# Mutating a minibinder against a Bacillus cereus group Gly-Xaa-Xaa repeat protein

The binder covered a β-sheet face, the neighbouring helices and several loops of its target, a Gly-Xaa-Xaa repeat protein from the Bacillus cereus group. This surface mixed hydrophobic patches with serines, threonines and scattered charges. The 77-residue binder met it with two helices and two intervening strands.

Target sequence: MSHYNDSQNKFSKPCFPSSAGRIPNTPSIPVTKAQLRTFRAIIIDLTKIIPKLFANPSPQNIEDLIDTLNLLSKFICSLDATSSLKAQGLAIIKNLITILKNPTFVASAVFIELQNLINYLLSITKLFRIDPCTLQELLKLIAALQTALVNSASFIQGPTGPSFPIATIVVTNNIQQTVLQFNNFIFSTAINVNNIIFNGTDTVTVINGGIYVISVSISTTAPGCAPLGVGISINGAVATDNFSSNLIGDSLSFTTIETLAAGANISVQSTLNEITIPATGNTNIRLTVFRIA

Starting binder sequence: MTKEERKKLKEEELEEVWRQMLELFKEFIEQAIKENGGKPERIGGHLHFKLSKEDNDKFMAKLMELEDRYAEIQAMQ

Co-folded model of the target and the binder:
């Protein structure tokens, strides 16, 4: 343990060392130190409670989650934020508590609403008027919370299979293409098609709402002069995320988890520069989408 | 074996490959957290989990093996 005193925090580096994570939104919610302590404590408690709950949905573990959710409702009510933003979070929490009070523990419903809650917590955290070091700390805590939820996914499968309809697709391409910035990559082939629709060119559509893994792998061309970026576009939104910065002459790959509504569209976009992927006779881009909840 | 029995066996085999894909993904997340020291990489508005190139290539190779096995089973008559 470091015996370092906070009043002598000269060994700390800026917690947010790059502009790559900068959000275009202007932070608008002032938060006090007491509110931040409460928010951190709630996230930490959720991270501990979720694995216990899914492993054993006892009355005590359910009550522990409900108690923490009630504290989170009070926290949201305390924010100096718009009524609309607060109502969004309170509705998620109300729905989740209602599901938890069902005499039968419905693991898939709890999982989905917890994912919705995590997405909400991320969104409001970006709006807090806080220093970069505090923001990085909160994002780390939310990432640990997300991990705890995903690690609990195996408990929502039944003894004979998953408790939800399976959904999977793989789309690939083996033909050379050049993709302009913010344009979609084209796919030539779909395999493992189950409850996900491929439009024949650039877009897959999930039939059922749920939580999905989206994984991308790209072979790049010989070294060039400009950095390459690739992202996931959902429902036609410009991809500004899932950036994997790599110089040419290597493979680019990344995986993300998304909560998707029924009918949501997924495509892959170039995000930084024009990308040419070569025709080598082998797959040069692969998009995998499969449902986990 | 009847036609109906073959269809049920095929469905069971597809579900088993799907379970293996889910377990592989769980291992991916666990390894991504370990490599990042419990910190995600943030890109745009989404939290992003990343392995080293070496470990991600191993994950993708295993995922592709399972996906190919799924496709083979799905194509069976």
């Amino acid at each position: 343990m470091s015996h370092y005193n906070d009043s002598q925090n000269k060994f700390s580096k800026p917690c947010f060392p790059s502009s790559a994570g900068r959000i275009p939104n202007t932070p608008s919610i002032p938060v006090t130190k007491a509110q931040l302590r409460t928010f951190r404590a709630i996230i930490i408690d959720l991270t501990k409670i979720i694995p216990k709950l899914f492993a054993n949905p006892s009355p005590q573990n359910i009550e522990d989650l409900i108690d923490t959710l009630n504290l989170l409702s009070k926290f949201i009510c305390s924010l100096d934020a718009t009524s609309s933003l607060k109502a969004q979070g309170l509705a998620i929490i109300k729905n989740l508590i209602t599901i938890l009070k069902n005499p039968t523990f419905v693991a898939s419903a709890v999982f989905i609403e917890l994912q919705n809650l995590i997405n909400y917590l991320l969104s409001i955290t970006k709006l807090f008027r806080i220093d970069p070091c505090t923001l990085q700390e909160l994002l780390k805590l939310i990432a640990a919370l997300q991990t705890a939820l995903v690690n609990s996914a195996s408990f929502i499968q039944g003894p004979t299979g998953p408790s939800f309809p399976i959904a999977t697709i793989v789309v690939t391409n083996n033909i050379q293409q050049t993709v302009l910035q913010f344009n979609n990559f084209i796919f030539s082939t779909a395999i493992n098609v189950n409850n996900i629709i491929f439009n024949g060119t650039d877009t897959v559509t999930v039939i059922n709402g749920g939580i999905y893994v989206i994984s991308v792998s790209i072979s790049t061309t010989a070294p060039g002069c400009a950095p390459l970026g690739v992202g996931i576009s959902i429902n036609g939104a410009v991809a500004t995320d899932n950036f994997s910065s790599n110089l040419i002459g290597d493979s680019l790959s990344f995986t993300t988890i998304e909560t998707l509504a029924a009918g949501a569209n997924i495509s892959v976009q170039s995000t930084l520069n024009e990308i040419t992927i070569p025709a080598t006779g082998n797959t040069n881009i692969r998009l995998t989408v499969f449902r986990i909840a | 074996m009847t036609k109906e029995e073959r269809k049920k066996l095929k469905e069971e085999e597809l579900e088993e490959v799907w379970r293996q894909m889910l377990e592989l993904f769980k291992e991916f997340i666990e390894q991504a957290i370990k490599e990042n020291g419990g910190k995600p990489e943030r890109i745009g508005g989404h939290l992003h989990f990343k392995l080293s190139k070496e470990d991600n290539d191993k994950f993708m190779a295993k995922l592709m093996e399972l996906e190919d096995r799924y496709a083979e089973i799905q194509a069976m008559q």

All structures and mutation effects came from computational assessment of the interface, and none was measured experimentally. Each variant was made from the incumbent, the best design up to that point.

## Glu15Asp, Phe28Leu and Glu67Asp

Together, Glu15Asp, Phe28Leu and Glu67Asp greatly underperformed the starting design in silico. Binder Glu15 had rested against target Pro162 and Ile166, binder Phe28 against target Thr255, and binder Glu67 had formed a salt bridge with target Arg286. The smaller side chains may have fallen short of these partners, but the variant could not be placed reliably, and no mutation could be singled out.

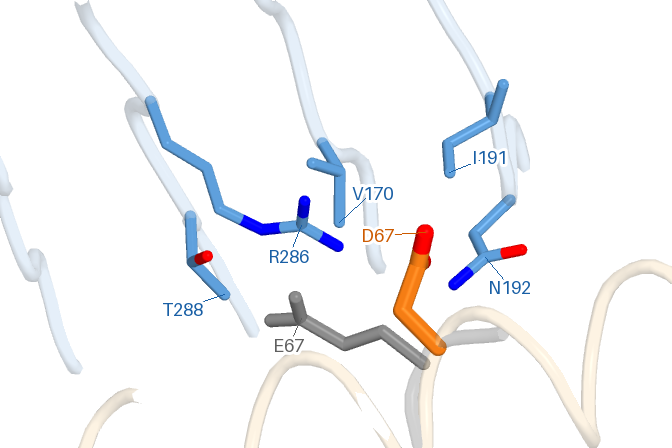
Glu67Asp on the earlier pose near target Val170, Asn192, Arg286 and Thr288, with the old side chain gray, the new one orange and target residues blue. In every panel, a dashed line is a polar contact in that particular model; a bond that most other predictions lack is treated as absent in the text.

## His46Arg

His46Arg left the prediction essentially unchanged and was not kept. In the binder's second strand, histidine had hydrogen-bonded to target Asp241 and Glu258. Arginine made salt bridges with both, while binder Leu47 lost contact with target Ala143. The acidic pair seemed to accept either partner.

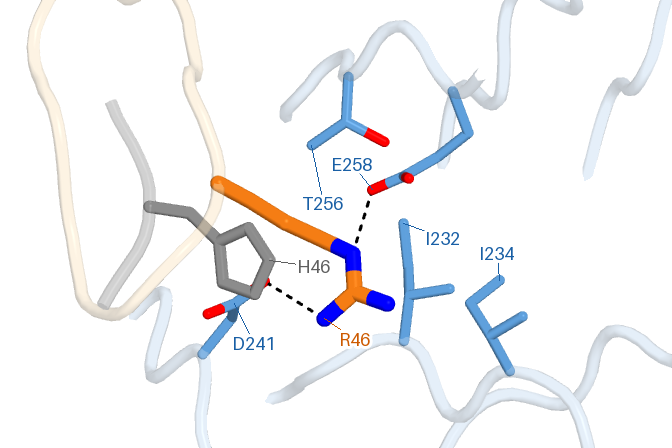
His46Arg beside target Asp241, Thr256 and Glu258, with the old binder laid onto the new pose.

## Phe25Leu

Predicted affinity was far lower with Phe25Leu. From the binder's first helix, the phenylalanine had contacted target Val150, Val213, Thr255, Ile257 and Phe290. The variant had no dependable binding geometry, suggesting that leucine was too small to span this largely hydrophobic patch between helix and sheet.

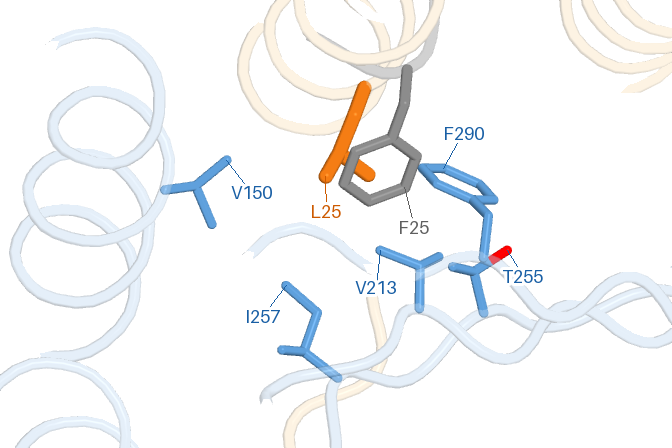
Phe25Leu among target Val150, Val213, Thr255, Ile257 and Phe290.

## Arg19His, Glu67Ile and Tyr70Glu

Combining Arg19His, Glu67Ile and Tyr70Glu brought a large predicted loss. Binder Arg19 had only grazed the target, whereas binder Glu67 had bonded to target Arg286 and Thr288, and binder Tyr70 had lain against target Thr168 and Asn192. Disturbing these second-helix contacts may have mattered, but the new pose was too uncertain to tell.

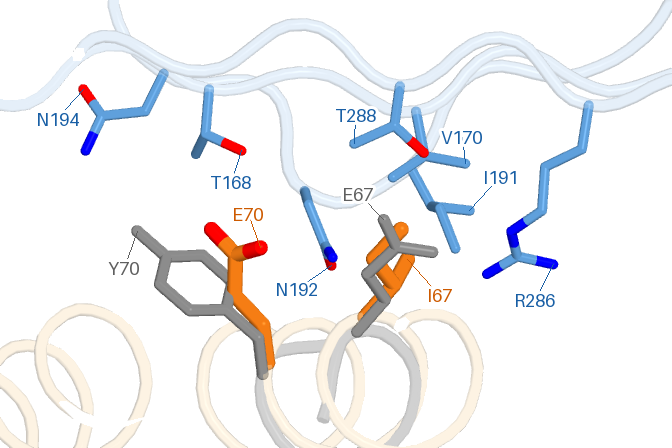
Glu67Ile and Tyr70Glu on the earlier pose near target Thr168, Asn192, Arg286 and Thr288.

## Ile43Arg and Leu47Met

The variant with Ile43Arg and Leu47Met came out ahead in the prediction and became the incumbent. Binder Ile43 had leaned on the target loop from Asp241 to Phe243, which arginine only brushed. Binder Leu47 had contacted target Leu122, Ile142 and Ala143; methionine instead met target Gln146 and made a backbone hydrogen bond to target Thr256.

Nearby, binder Phe49 gained a backbone-to-backbone hydrogen bond with target Thr255. Better pairing with the target's strand may explain the gain, though neither mutation was tested alone.

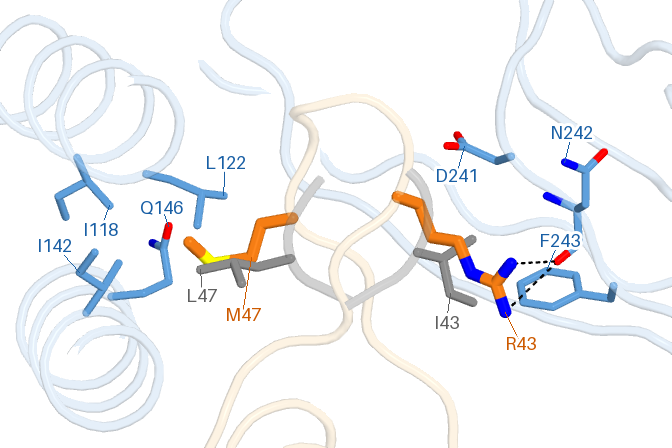
Leu47Met and Ile43Arg with target Leu122, Ile142, Gln146 and Asp241 through Phe243.

## Glu67Phe

With Glu67Phe the modelled interface improved, and the mutation was carried forward. This second-helix position gave up its salt bridge to target Arg286 and hydrogen bond to target Thr288, and the ring settled against target Ile166, Thr168 and Phe290. The pose shifted, adding a backbone hydrogen bond from binder Leu51 to target Ser253.

Covering hydrophobic surface apparently outweighed the lost polar bonds. The earlier aspartate and isoleucine here had come with other mutations, so they did not establish whether a ring was required.

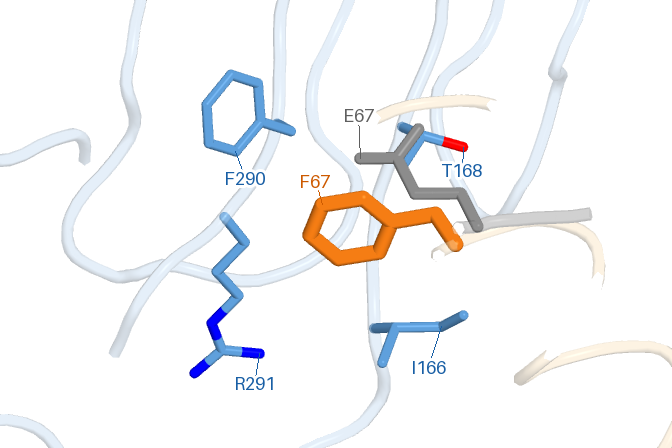
Glu67Phe near target Ile166, Thr168 and Phe290, with the old binder laid onto the new pose.

## Trp18Tyr

Trp18Tyr fell far behind the incumbent in the prediction. The first-helix tryptophan had nestled against target Gln157, Gly161, Pro162 and Phe164. Tyrosine kept only the last of these, reaching instead to target Ile166 and hydrogen-bonding to the backbone of target Arg291. The binder shifted, and its Phe25 lost target Val150. The broader indole probably seated the helix better.

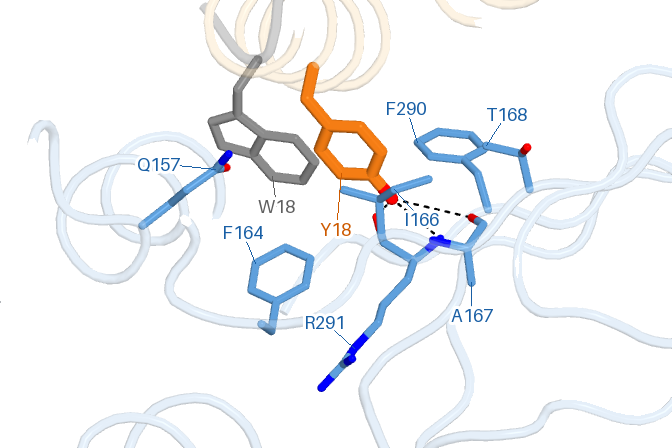
Trp18Tyr among target Gln157, Phe164, Ile166 and Arg291.

## Trp18Tyr and Met60Tyr

Pairing Trp18Tyr with Met60Tyr made the modelled interface deteriorate sharply. Binder Met60, in the second helix, had lain across target Ser215, Thr288 and Phe290. No trustworthy pose emerged, and since replacing the tryptophan had already been costly alone, the second mutation's share was unclear.

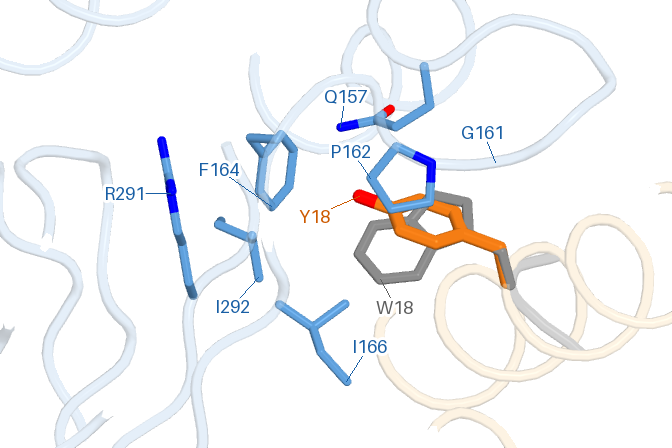
Trp18Tyr on the earlier pose near target Gln157, Pro162 and Phe164.

## Met60Tyr

Met60Tyr alone underperformed by a wide margin in silico. Tyrosine met target Arg286 in place of methionine's partners, and binder Leu51 lost its backbone hydrogen bond to target Ser253. A rigid ring probably fitted this part of the sheet less well than a flexible chain.

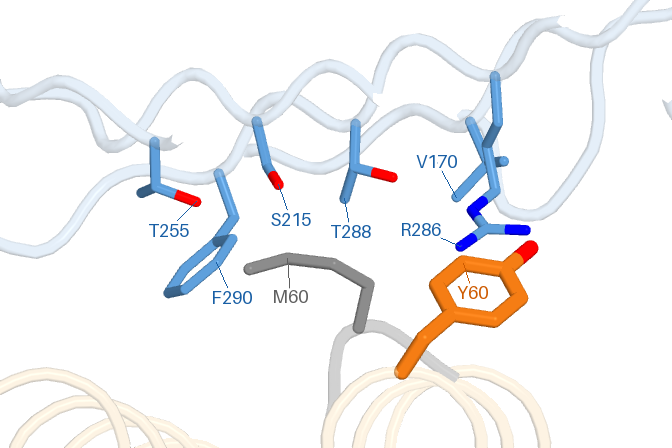
Met60Tyr beside target Ser215, Arg286, Thr288 and Phe290.

## Trp18Tyr, Lys26Leu and Met60Tyr

With Trp18Tyr, Lys26Leu and Met60Tyr, predicted affinity was much lower. Binder Lys26 had touched target Asn151, but the new contacts could not be assigned with confidence. Leucine did not rescue the two tyrosines, and its own effect remained unknown.

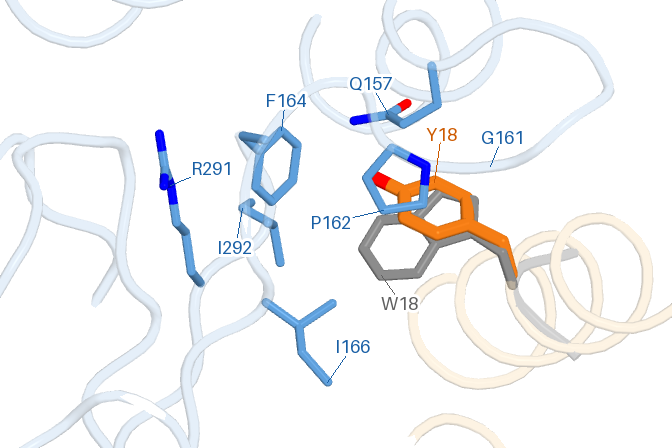
Trp18Tyr from the triple variant on the earlier pose near target Gln157, Pro162, Phe164 and Ile292.

## Arg42Gln, Phe49Tyr and Leu63Ile

Arg42Gln, Phe49Tyr and Leu63Ile produced a predicted gain, and all three entered the incumbent. Binder Arg42 had sat close to the similarly charged target Lys126; neutral glutamine kept that contact and also met target Leu122. Binder Tyr49 preserved phenylalanine's contacts with target Thr255 and Ile257 while adding a hydrogen bond to target Gln146. Binder Ile63 touched target Phe290, as leucine had. Reduced repulsion and the added bond were both plausible contributors, but their effects were not separated.

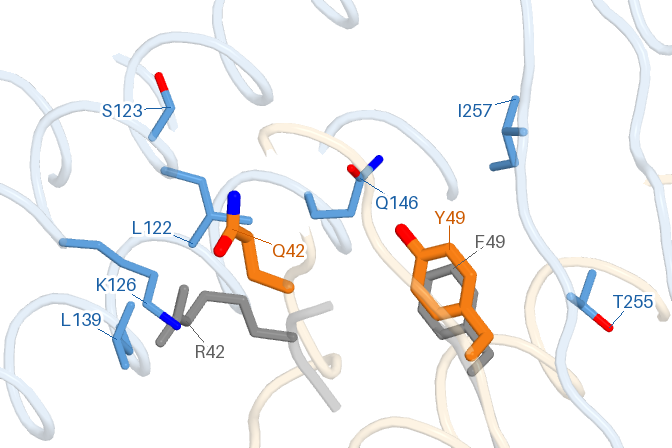
Phe49Tyr and Arg42Gln with target Leu122, Lys126, Gln146, Thr255 and Ile257.

## Gly38Met

Gly38Met came out behind in the prediction. The glycine, in the loop after the binder's first helix, had skimmed target Ala143. Methionine reached target Gln136, but the pose shifted, separating binder Pro40 from target Ala143 and binder Ile29 from target Val150. New contacts from binder Lys26 and Ile33 apparently did not compensate.

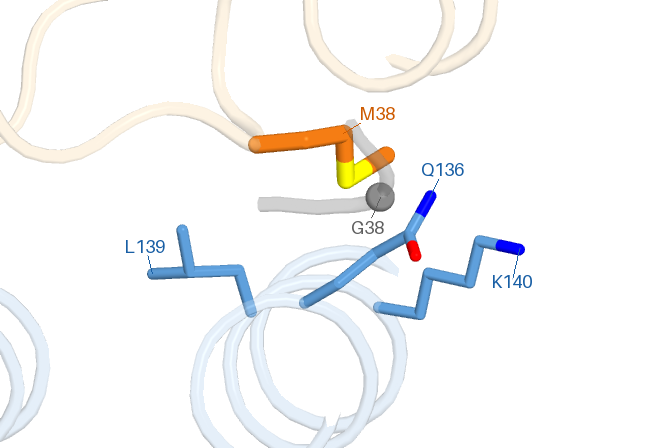
Gly38Met near target Gln136, Leu139 and Lys140, with the old binder laid onto the new pose.

## Lys39Ala

Lys39Ala lowered predicted affinity. This binder loop lysine had made only glancing contact with target Gln136, Leu139 and Ala143, and alanine scarcely reached target Lys140. Binder Ile29 again lost target Val150, but the local contacts offered no clear explanation.

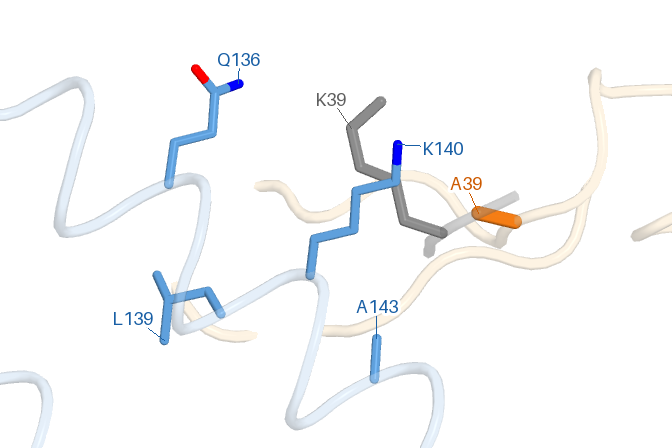
Lys39Ala beside target Gln136, Leu139, Lys140 and Ala143.

## Gly37Gln

The modelled interface deteriorated with Gly37Gln. Glycine had hardly engaged the target, and glutamine added a hydrogen bond to target Gln136. However, binder Ile29 and Met47 lost target Val150 and Gln146, respectively. Glycine may have allowed a loop shape that kept these residues seated.

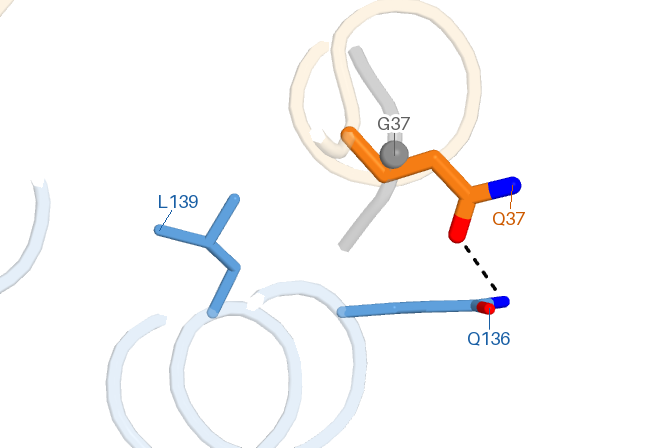
Gly37Gln near target Gln136 and Leu139, with the old binder laid onto the new pose.

## Leu22Val and Asn56Asp

Leu22Val with Asn56Asp gave a large predicted loss. Binder Leu22 had rested on target Ala153 and Ser154, whereas the shorter valine made only faint contact. Binder Asn56 had hydrogen-bonded to target Ser215 and Thr255; aspartate, lacking the amide donor, exchanged those bonds for a salt bridge with target Arg286. Either change could have been responsible.

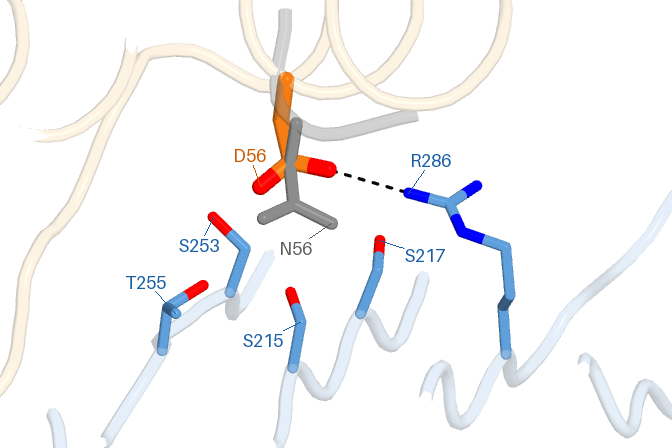
Asn56Asp among target Ser215, Ser253, Thr255 and Arg286.

## Met21Leu and His48Tyr

The variant carrying Met21Leu and His48Tyr underperformed in silico. Binder Met21 had brushed target Phe290, and leucine found no consistent partner. At binder position 48, tyrosine retained histidine's contacts with target Phe243 and Phe254 but traded target Asn242 for Thr256. Binder Ile29 lost target Val150, as in every variant of this incumbent, so that loss said little about either mutation.

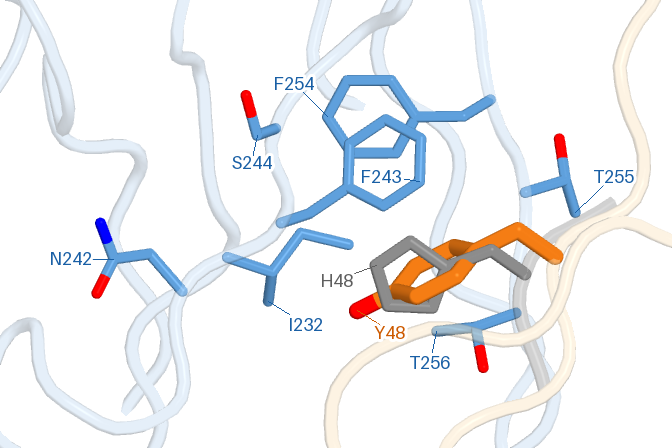
His48Tyr beside target Asn242, Phe243, Phe254 and Thr256.

## Arg42Gln, Ile43Arg, Leu47Met, Phe49Tyr, Leu63Ile and Glu67Phe combined

The best design overall carried these six mutations. It came out far ahead of the start in the prediction, with a confidently modelled interface.

Final binder sequence: MTKEERKKLKEEELEEVWRQMLELFKEFIEQAIKENGGKPEQRGGHMHYKLSKEDNDKFMAKIMELFDRYAEIQAMQ

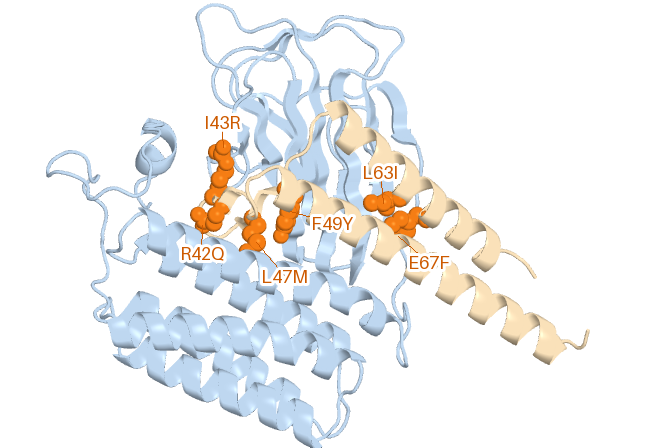
The final complex, with the target pale blue, the binder pale orange and side chains differing from the start as orange spheres.

On the binder's helices, the predictions favored large aromatics: Trp18 against target Pro162 and Phe164, Phe25 against target Val213, Ile257 and Phe290, and Phe67 against target Ile166 and Phe290. They also favored flexible methionine at binder position 60 and, as a pair, binder Leu22 and Asn56.

On the binder's strands, the preferred combination included Met47 and Tyr49 making backbone hydrogen bonds to the target's strand, and neutral Gln42 beside target Lys126, although this evidence came from grouped mutations. Histidine or arginine at binder position 46 suited the target's acidic pair.

The predictions favored avoiding smaller side chains at binder positions 18 and 25, tyrosine at 60, and the tested replacements in the binder's Gly37–Lys39 loop. An added hydrogen bond or salt bridge was no guarantee of a predicted gain when established packing was lost with it.